Interviewer: The target is the lipopolysaccharide export system protein LptA from Pasteurellaceae: MKLVSNKILFLATMVLASSSAFALKDDVNQPINIVSDNQSLDMEKSVVTFTDNVVITQGSIVIKANKVVITRPAEKSGKKETVEAFGTPVTFHQQLDNGKPVDGKANKVHYDLGNEFLTLTNNAELKQLDSKINGSVITYDVKKQQLKANGNGKSRVTTVLIPSQLQQAKGK

The starting antibody Fv, numbered sequentially along each chain, is: VH: DVQLQESGPSLVKPSQTLSLTCSVTGDSVKSGLWSWIRKFPGNRLEYMGYVFGKKDTYYNPSLKSRISITRDTSKNQYYLDLNSVTTEDTATYYCANELFDYWGQGTLVTVSA VL: DIVLTQSPATLSVTPGNSVSLSCRASQSINTHLHWYQQKSHESPRLLIKYADTLESGIPSRFRGRGRGTRFRLSINSVETEDFGMYFCQQDFDDPLTFGGGTKLEIK

Co-folded model of the target and the binder:
């Protein structure tokens, strides 16, 4: 039984100031390892649940969450897996090919493998070194390479840029 | 299979605290998001909030500081407290899991003098 | 808050005919839109998650579609058991919100 798709971890195409086409390809080819305190399978719903102290690794990608739910729809549906992660916060880390870290956090993460669309909800942050974007929701459309951040009526999107870190990346 | 069951009083007087219990079987309230939703007369649904983990909560701003959602992992239960109720808090109250694929049967709470 | 506007408020249909229910969001919620059925004296029942994914155990005559701000729930060949209330709900951003509902009733 294959419990985890090799496409789950396409999260590293995020761009605060630059992009690298190679960072995601190396990590996505590595084995996926998932460690948790408890695991369960619901065969009727085709759902695998990882509960408590969940750590997902694939190459340099590290995701930490309190609960991860992976839904594998029936083959006849034509749909692909979805991954939902819950934490306070869920954290994401990846090291890009240029050696710079990308860090993310949110209380809920949803990844739609079919549409290649990432949603970070509730206290969302994406950070590269000391440069960061915060919002109530941050989305990334992998196919369009579009990052969007939204505030809500109580909070606004904030962005911190560190010019010296941007100039160093640009000089490469 | 996951089951949720609401319990508590069906009648509460204005200015009192409405207190409800959700009992969960087939899953642990220790992990995941555990929610309260209410349905007013006239079929308007309102998301009230959740408890997650030991101390993490989210409360709908419409309820301001009147709401508290807590849990007891030894009993596998979570709770709703709504302070200073008025007749406008008359509703059917539901508990639900994080994906809203499991709901309790609902309990009607009437706020009346 | 993200407002979900459902239309029509009431939809009358003869069993055997097909219907389509509308839900419009006040801002893009991508595919974070879910559909529920609620019959009298019952709790809500999840039908469709993430715009177009049928929940296990739900008949294939139900179909969801949409992305962004415009969503539809279709019921092909309505059966007598389908009458009741239908709600859309978004979980794109907090607070989670529901539409005002569409009542599906026999014509």
């Amino acid at each position: 039984m294959k419990l985890v798709s090799n496409k789950i971890l396409f999260l590293a195409t995020m761009v605060l100031a630059s992009s690298s086409a190679f960072a995601l390809k190396d990590d996505v080819n590595q084995p996926i390892n998932i460690v948790s305190d408890n695991q369960s399978l619901d065969m009727e719903k085709s759902v695998v649940t990882f509960t408590d102290n969940v750590v997902i690794t694939q190459g340099s990608i590290v995701i930490k969450a309190n609960k991860v739910v992976i839904t594998r729809p029936a083959e006849k549906s034509g749909k692909k897996e979805t991954v939902e992660a819950f934490g306070t916060p869920v954290t994401f880390h990846q090291q890009l090919d240029n050696g710079k870290p990308v860090d993310g956090k949110a209380n809920k993460v949803h990844y739609d493998l079919g549409n290649e669309f990432l949603t970070l909800t509730n206290n969302a942050e994406l950070k590269q070194l000391d440069s960061k974007i915060n919002g109530s929701v941050i989305t990334y459309d992998v196919k369009k390479q579009q990052l969007k951040a939204n505030g809500n009526g109580k909070s606004r999107v904030t962005t911190v840029l560190i010019p010296s870190q941007l100039q160093q990346a640009k000089g490469k | 299979d996951v089951q949720l069951q609401e319990s508590g009083p069906s009648l509460v007087k204005p200015s009192q605290t409405l207190s409800l219990t959700c009992s969960v079987t087939g899953d642990s309230v220790k992990s995941g998001l555990w929610s309260w939703i209410r349905k007013f007369p006239g079929n308007r649904l309102e998301y009230m909030g959740y408890v997650f983990g030991k101390k993490d909560t989210y409360y709908n701003p419409s309820l301001k500081s009147r709401i508290s959602i807590t849990r007891d992992t030894s009993k596998n239960q979570y709770y709703l407290d709504l302070n200073s109720v008025t007749t406008e808090d008359t509703a059917t109250y539901y508990c639900a899991n994080e994906l809203f694929d499991y709901w309790g049967q609902g309990t009607l709470v009437t706020v009346s003098a | 808050d993200i407002v979900l506007t459902q239309s029509p408020a009431t939809l009358s249909v003869t069993p055997g005919n097909s219907v389509s229910l509308s839900c419009r969001a006040s801002q893009s919620i991508n595919t974070h839109l879910h559909w529920y059925q609620q019959k009298s004296h019952e709790s809500p029942r999840l039908l469709i998650k993430y715009a177009d994914t049928l929940e296990s155990g739900i008949p294939s005559r139900f179909r969801g579609r949409g992305r962004g701000t415009r969503f539809r729930l279709s019921i092909n060949s309505v059966e007598t058991e389908d009458f009741g209330m239908y709600f859309c709900q978004q979980d794109f951003d907090d607070p989670l919100t529901f539409g005002g509902g569409t009542k599906l009733e026999i014509k």

Designer: Every structure and outcome here reflects a computed view of the interface, not a lab measurement.

Interviewer: Does heavy Y58->D, in CDR-H2, damage the interface?

Designer: No, it is predicted to benefit binding, and becomes the baseline. The tyrosine has no steady contact and the aspartate only grazes target N122, so these contacts leave the gain unexplained.

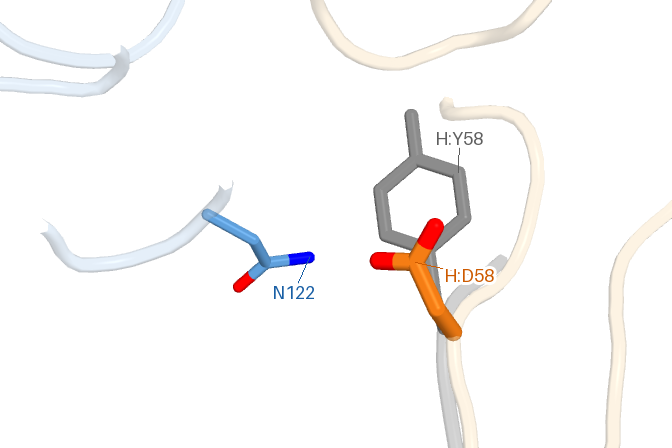
Heavy Y58->D beside target N122, with the old side chain gray, the new one orange and target residues blue. Throughout, dashed lines are the polar contacts of just the one model drawn; the text counts only contacts that most of the models share.

Interviewer: Is light D94->Y, in CDR-L3, likely to strengthen binding?

Designer: Yes, by prediction, and it carries forward. The aspartate pairs with target K108 and hydrogen-bonds to N122. The tyrosine instead lies against target T121 and N122, with a backbone hydrogen bond to N152. Light D91 picks up the K108 salt bridge, so the ring seems to add packing without leaving that charge unpaired.

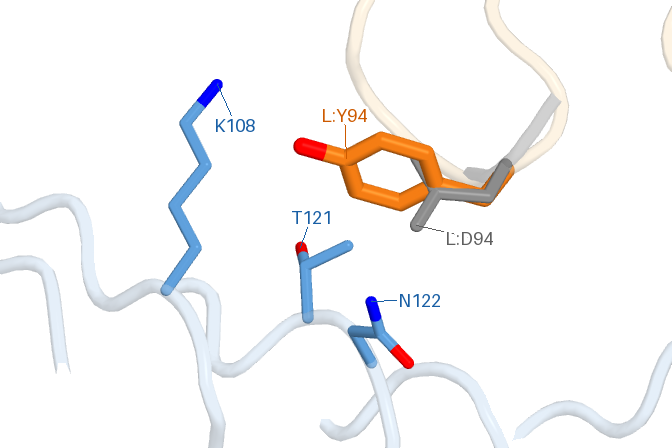
Light D94->Y with target K108, T121 and N122.

Interviewer: Does light N30->E, in CDR-L1, undermine what the baseline does well?

Designer: No, the candidate keeps pace in the prediction, so the baseline stands. Both side chains rest on target F117, and the added charge finds no partner. Light R67 loses a hydrogen bond to target N115, at no apparent cost.

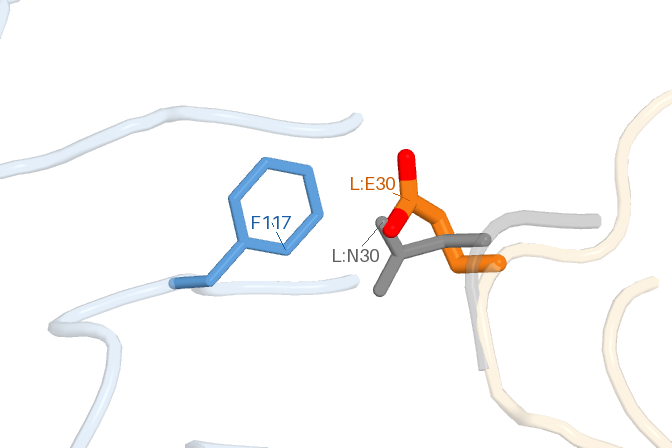
Light N30->E beside target F117.

Interviewer: What is your best estimate for light Y50->I, in CDR-L2?

Designer: It greatly weakens predicted binding, so the tyrosine stays. Its hydroxyl hydrogen-bonds to target E84, while its ring packs against E84 and H110. Isoleucine touches target T82 and H110 but cannot supply that bond. Heavy P61 also loses target K154, and light Y94 its bond to N152, suggesting that the tyrosine steadies the wider interface.

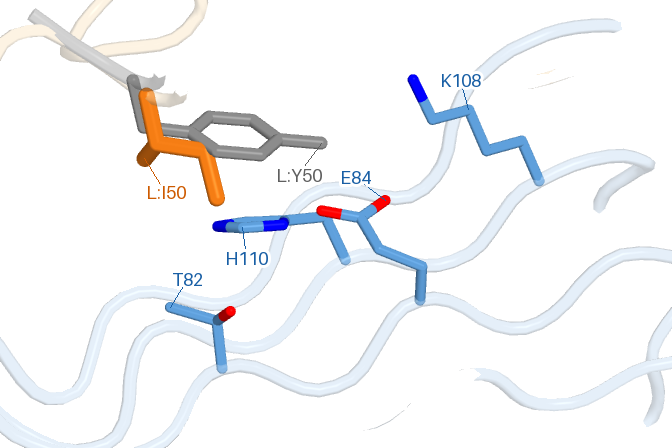
Light Y50->I with target T82, E84, K108 and H110.

Interviewer: Is heavy D58->E an improvement or a liability?

Designer: Neither, as modelled, and we keep aspartate. In the current baseline it forms a salt bridge with target K154, which glutamate preserves. Charge may matter more than length here. Light D91 comes close to the like-charged target E84, without an evident net penalty.

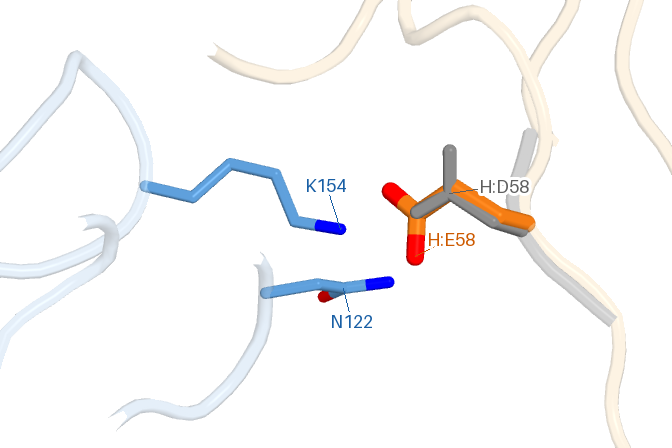
Heavy D58->E with target N122 and K154.

Interviewer: Can you tell me whether light D93->L, in CDR-L3, harms the interface?

Designer: Yes, predicted binding suffers, so it is dropped. The aspartate hydrogen-bonds to target S136 and N152 and contacts V137. Leucine packs against V137 and N152 but makes neither bond. Light F92 and Y94 also lose their backbone bonds to the target, and light R67 its bond to N115. The aspartate probably holds this loop in position.

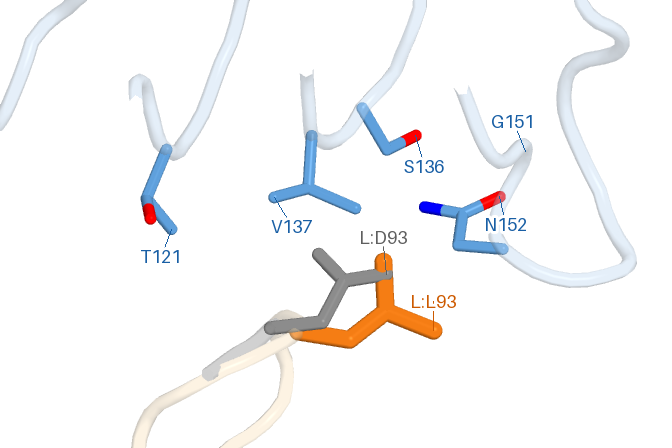
Light D93->L with target T121, S136, V137, G151 and N152.

Interviewer: Would light S56->Y, in CDR-L2, strengthen binding?

Designer: No, it is predicted to be neutral, and serine remains. Tyrosine exchanges a hydrogen bond to the backbone of target E44 for packing against that residue, while still touching K45. The trade appears even.

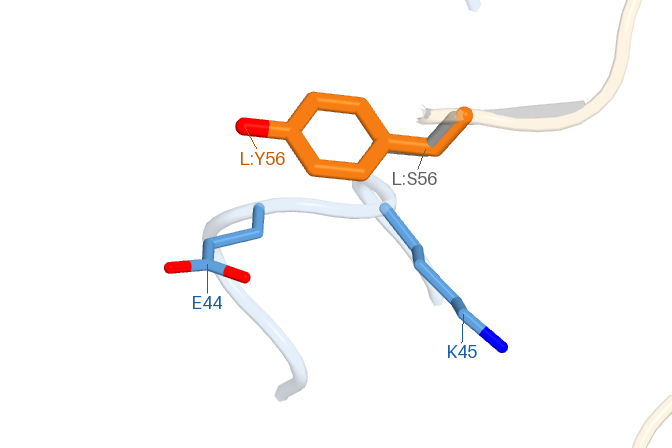
Light S56->Y with target E44 and K45.

Interviewer: Do heavy L33->M and F52->M, in CDR-H1 and CDR-H2, undercut the baseline?

Designer: No, the prediction has them building on it, and both carry forward. Heavy M33 retains target F86, while heavy M52 retains F86, G87 and T88 but leaves N66. Both now reach target N107. Heavy K30 and S31 gain contact with target D52 and N66 respectively, though light R67 loses its N115 bond. Flexible methionines may fit this surface more closely, but neither can be credited alone.

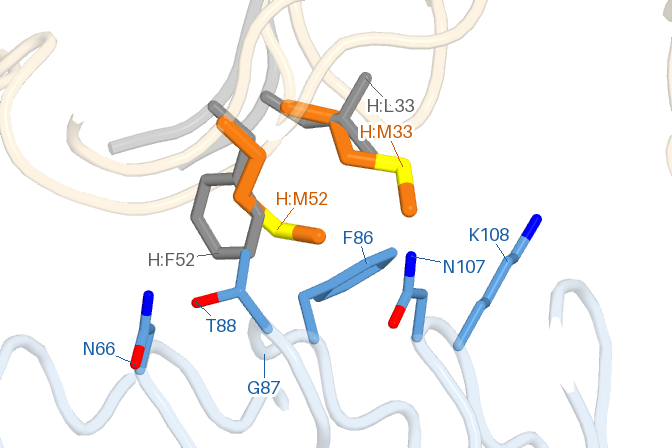
Heavy L33->M and F52->M with target N66, F86, G87, T88, N107 and K108.

Interviewer: Do heavy E98->L and L99->Y, in CDR-H3, strengthen, weaken or preserve binding?

Designer: They weaken it, by this estimate, and neither is kept. Heavy E98 forms a salt bridge with target K67 and packs against K67 and F86, whereas leucine makes no lasting contact. Heavy Y99 touches F86, as L99 does. Heavy D27 also loses its K67 salt bridge, and heavy K30 and S31 their new contacts. Leaving K67 unpaired is a plausible cause, although the two mutations aren't separated.

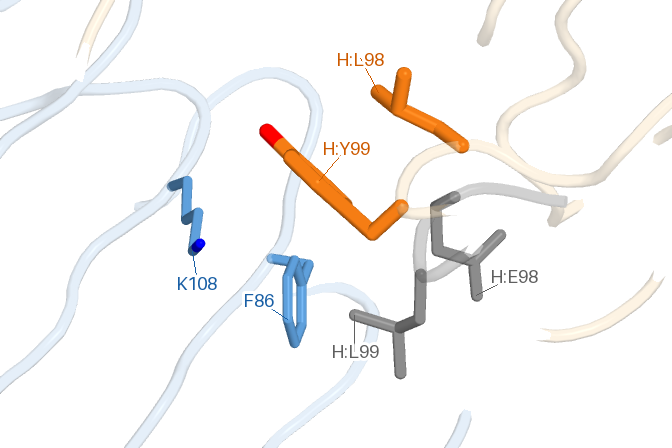
Heavy E98->L and L99->Y with target F86 and K108, the old binder overlaid on the new pose.

Interviewer: Do light L54->M and F92->Y help or hurt?

Designer: Neither, in the prediction, so the baseline holds. Light position 54, in CDR-L2, has no steady contact either way. In CDR-L3, light Y92 keeps the phenylalanine's packing on target V137 and T139 and its backbone bond to T121, but loses T119. Heavy L99 gains target V69, and light S56 a bond to the E44 backbone, with no net benefit.

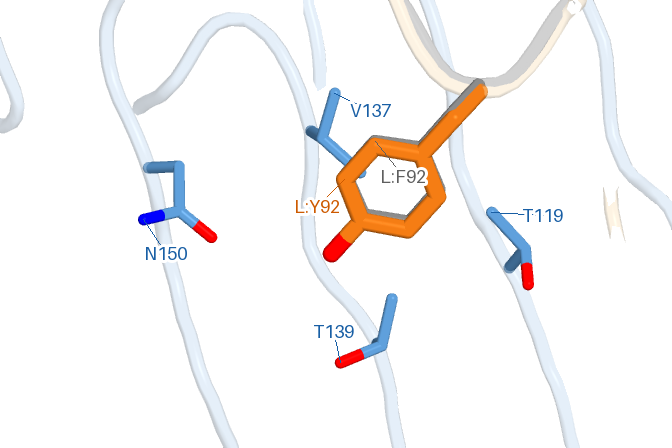
Light F92->Y with target T119, V137, T139 and N150.

Interviewer: Does heavy Y102->M, in CDR-H3, damage the interface?

Designer: No, binding is expected to hold, though tyrosine stays. Its hydrogen bond to target K45 gives way to a glancing contact, and light E55 loses its salt bridge to that lysine. Those interactions seem dispensable.

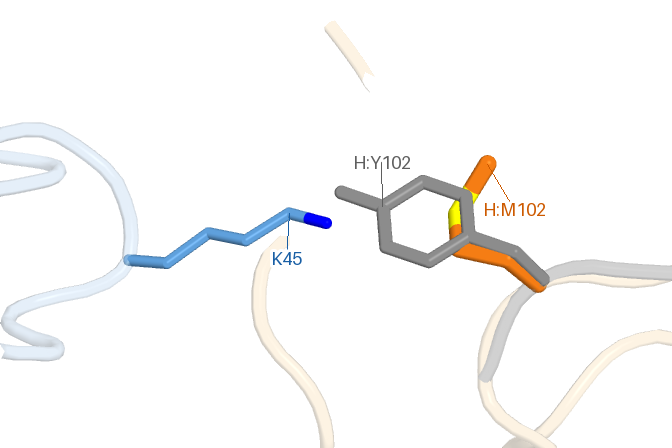
Heavy Y102->M beside target K45.

Interviewer: Is heavy Y102->W likely to strengthen binding?

Designer: No, the prediction is neutral, leaving the baseline unchanged. Tryptophan loses the hydrogen bond and only brushes target K45, while heavy D56 gains a bond to target T88. The position appears to tolerate different large side chains.

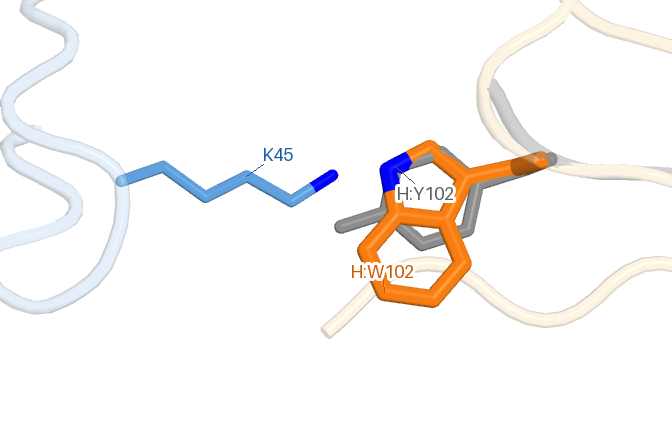
Heavy Y102->W beside target K45.

Interviewer: Does heavy D56->Q, in CDR-H2, undermine the baseline?

Designer: No, it improves on it in the prediction and becomes the new baseline. The aspartate touches target T88 and hydrogen-bonds to N107. Glutamine packs against both, and heavy D58 gains a hydrogen bond to target N122. A longer, neutral side chain may suit this uncharged polar patch better.

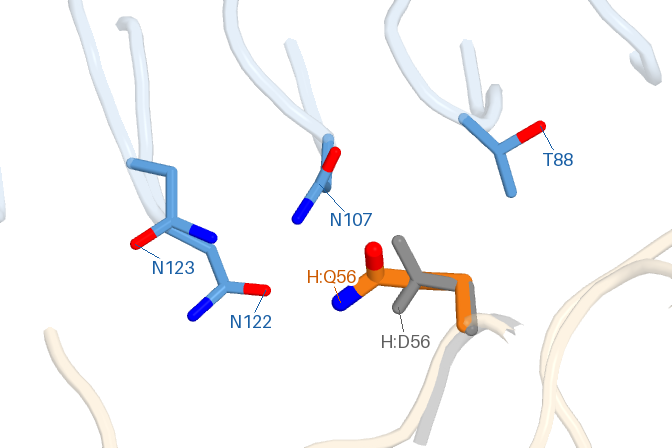
Heavy D56->Q with target T88, N107, N122 and N123.

Interviewer: And your estimate for light Y94->G?

Designer: Predicted binding weakens, so tyrosine is retained. Glycine gives up the packing on target T121 and N122 and the backbone bond to N152, which it now merely skims. Light D93 loses its N152 bond too, and heavy Y59 its backbone bond to target K154. Tyrosine outperforms both aspartate and glycine, suggesting that the ring's bulk supports the loop.

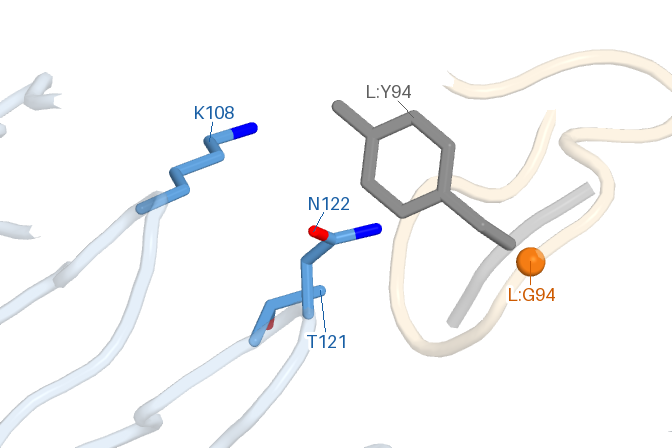
Light Y94->G with target K108, T121 and N122.

Interviewer: Which candidate is best overall?

Designer: The one combining heavy L33->M, F52->M, D56->Q and Y58->D with light D94->Y. It is predicted to bind far better than the starting design, with a confidently modelled interface.

Its sequence is: VH: DVQLQESGPSLVKPSQTLSLTCSVTGDSVKSGMWSWIRKFPGNRLEYMGYVMGKKQTDYNPSLKSRISITRDTSKNQYYLDLNSVTTEDTATYYCANELFDYWGQGTLVTVSA VL: DIVLTQSPATLSVTPGNSVSLSCRASQSINTHLHWYQQKSHESPRLLIKYADTLESGIPSRFRGRGRGTRFRLSINSVETEDFGMYFCQQDFDYPLTFGGGTKLEIK

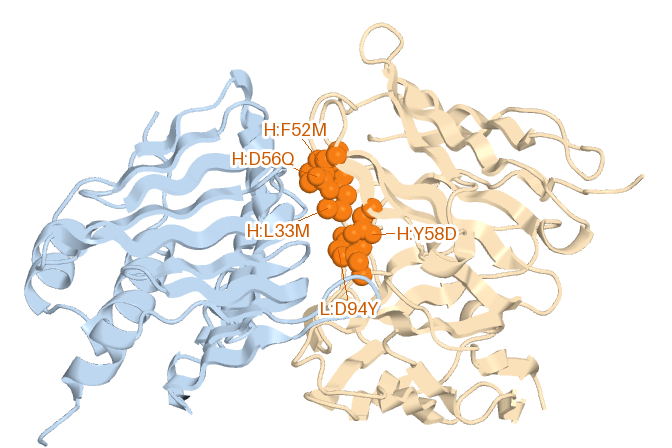
The final complex, with the target pale blue, the binder pale orange and side chains that differ from the start as orange spheres.

Interviewer: What does this target want from a binder?

Designer: The predictions favor aromatics that pack against polar surfaces: light Y50 at target E84 and H110, with its hydroxyl bonded, and light Y94 over target T121 and N122. They favor acids with definite partners: light D93 at target S136 and N152, heavy D58 or E58 at target K154, and probably heavy E98 at target K67. Around target F86, T88 and N107, they prefer uncharged, flexible side chains, namely the heavy M33 and M52 pair and heavy Q56.

Light positions 30 and 56 and heavy 102 tolerate the substitutions tried, without predicted gain. Avoid removing the rings at light 50 and 94, or replacing the well-paired acids with leucine, since those candidates lose contacts beyond the mutated site.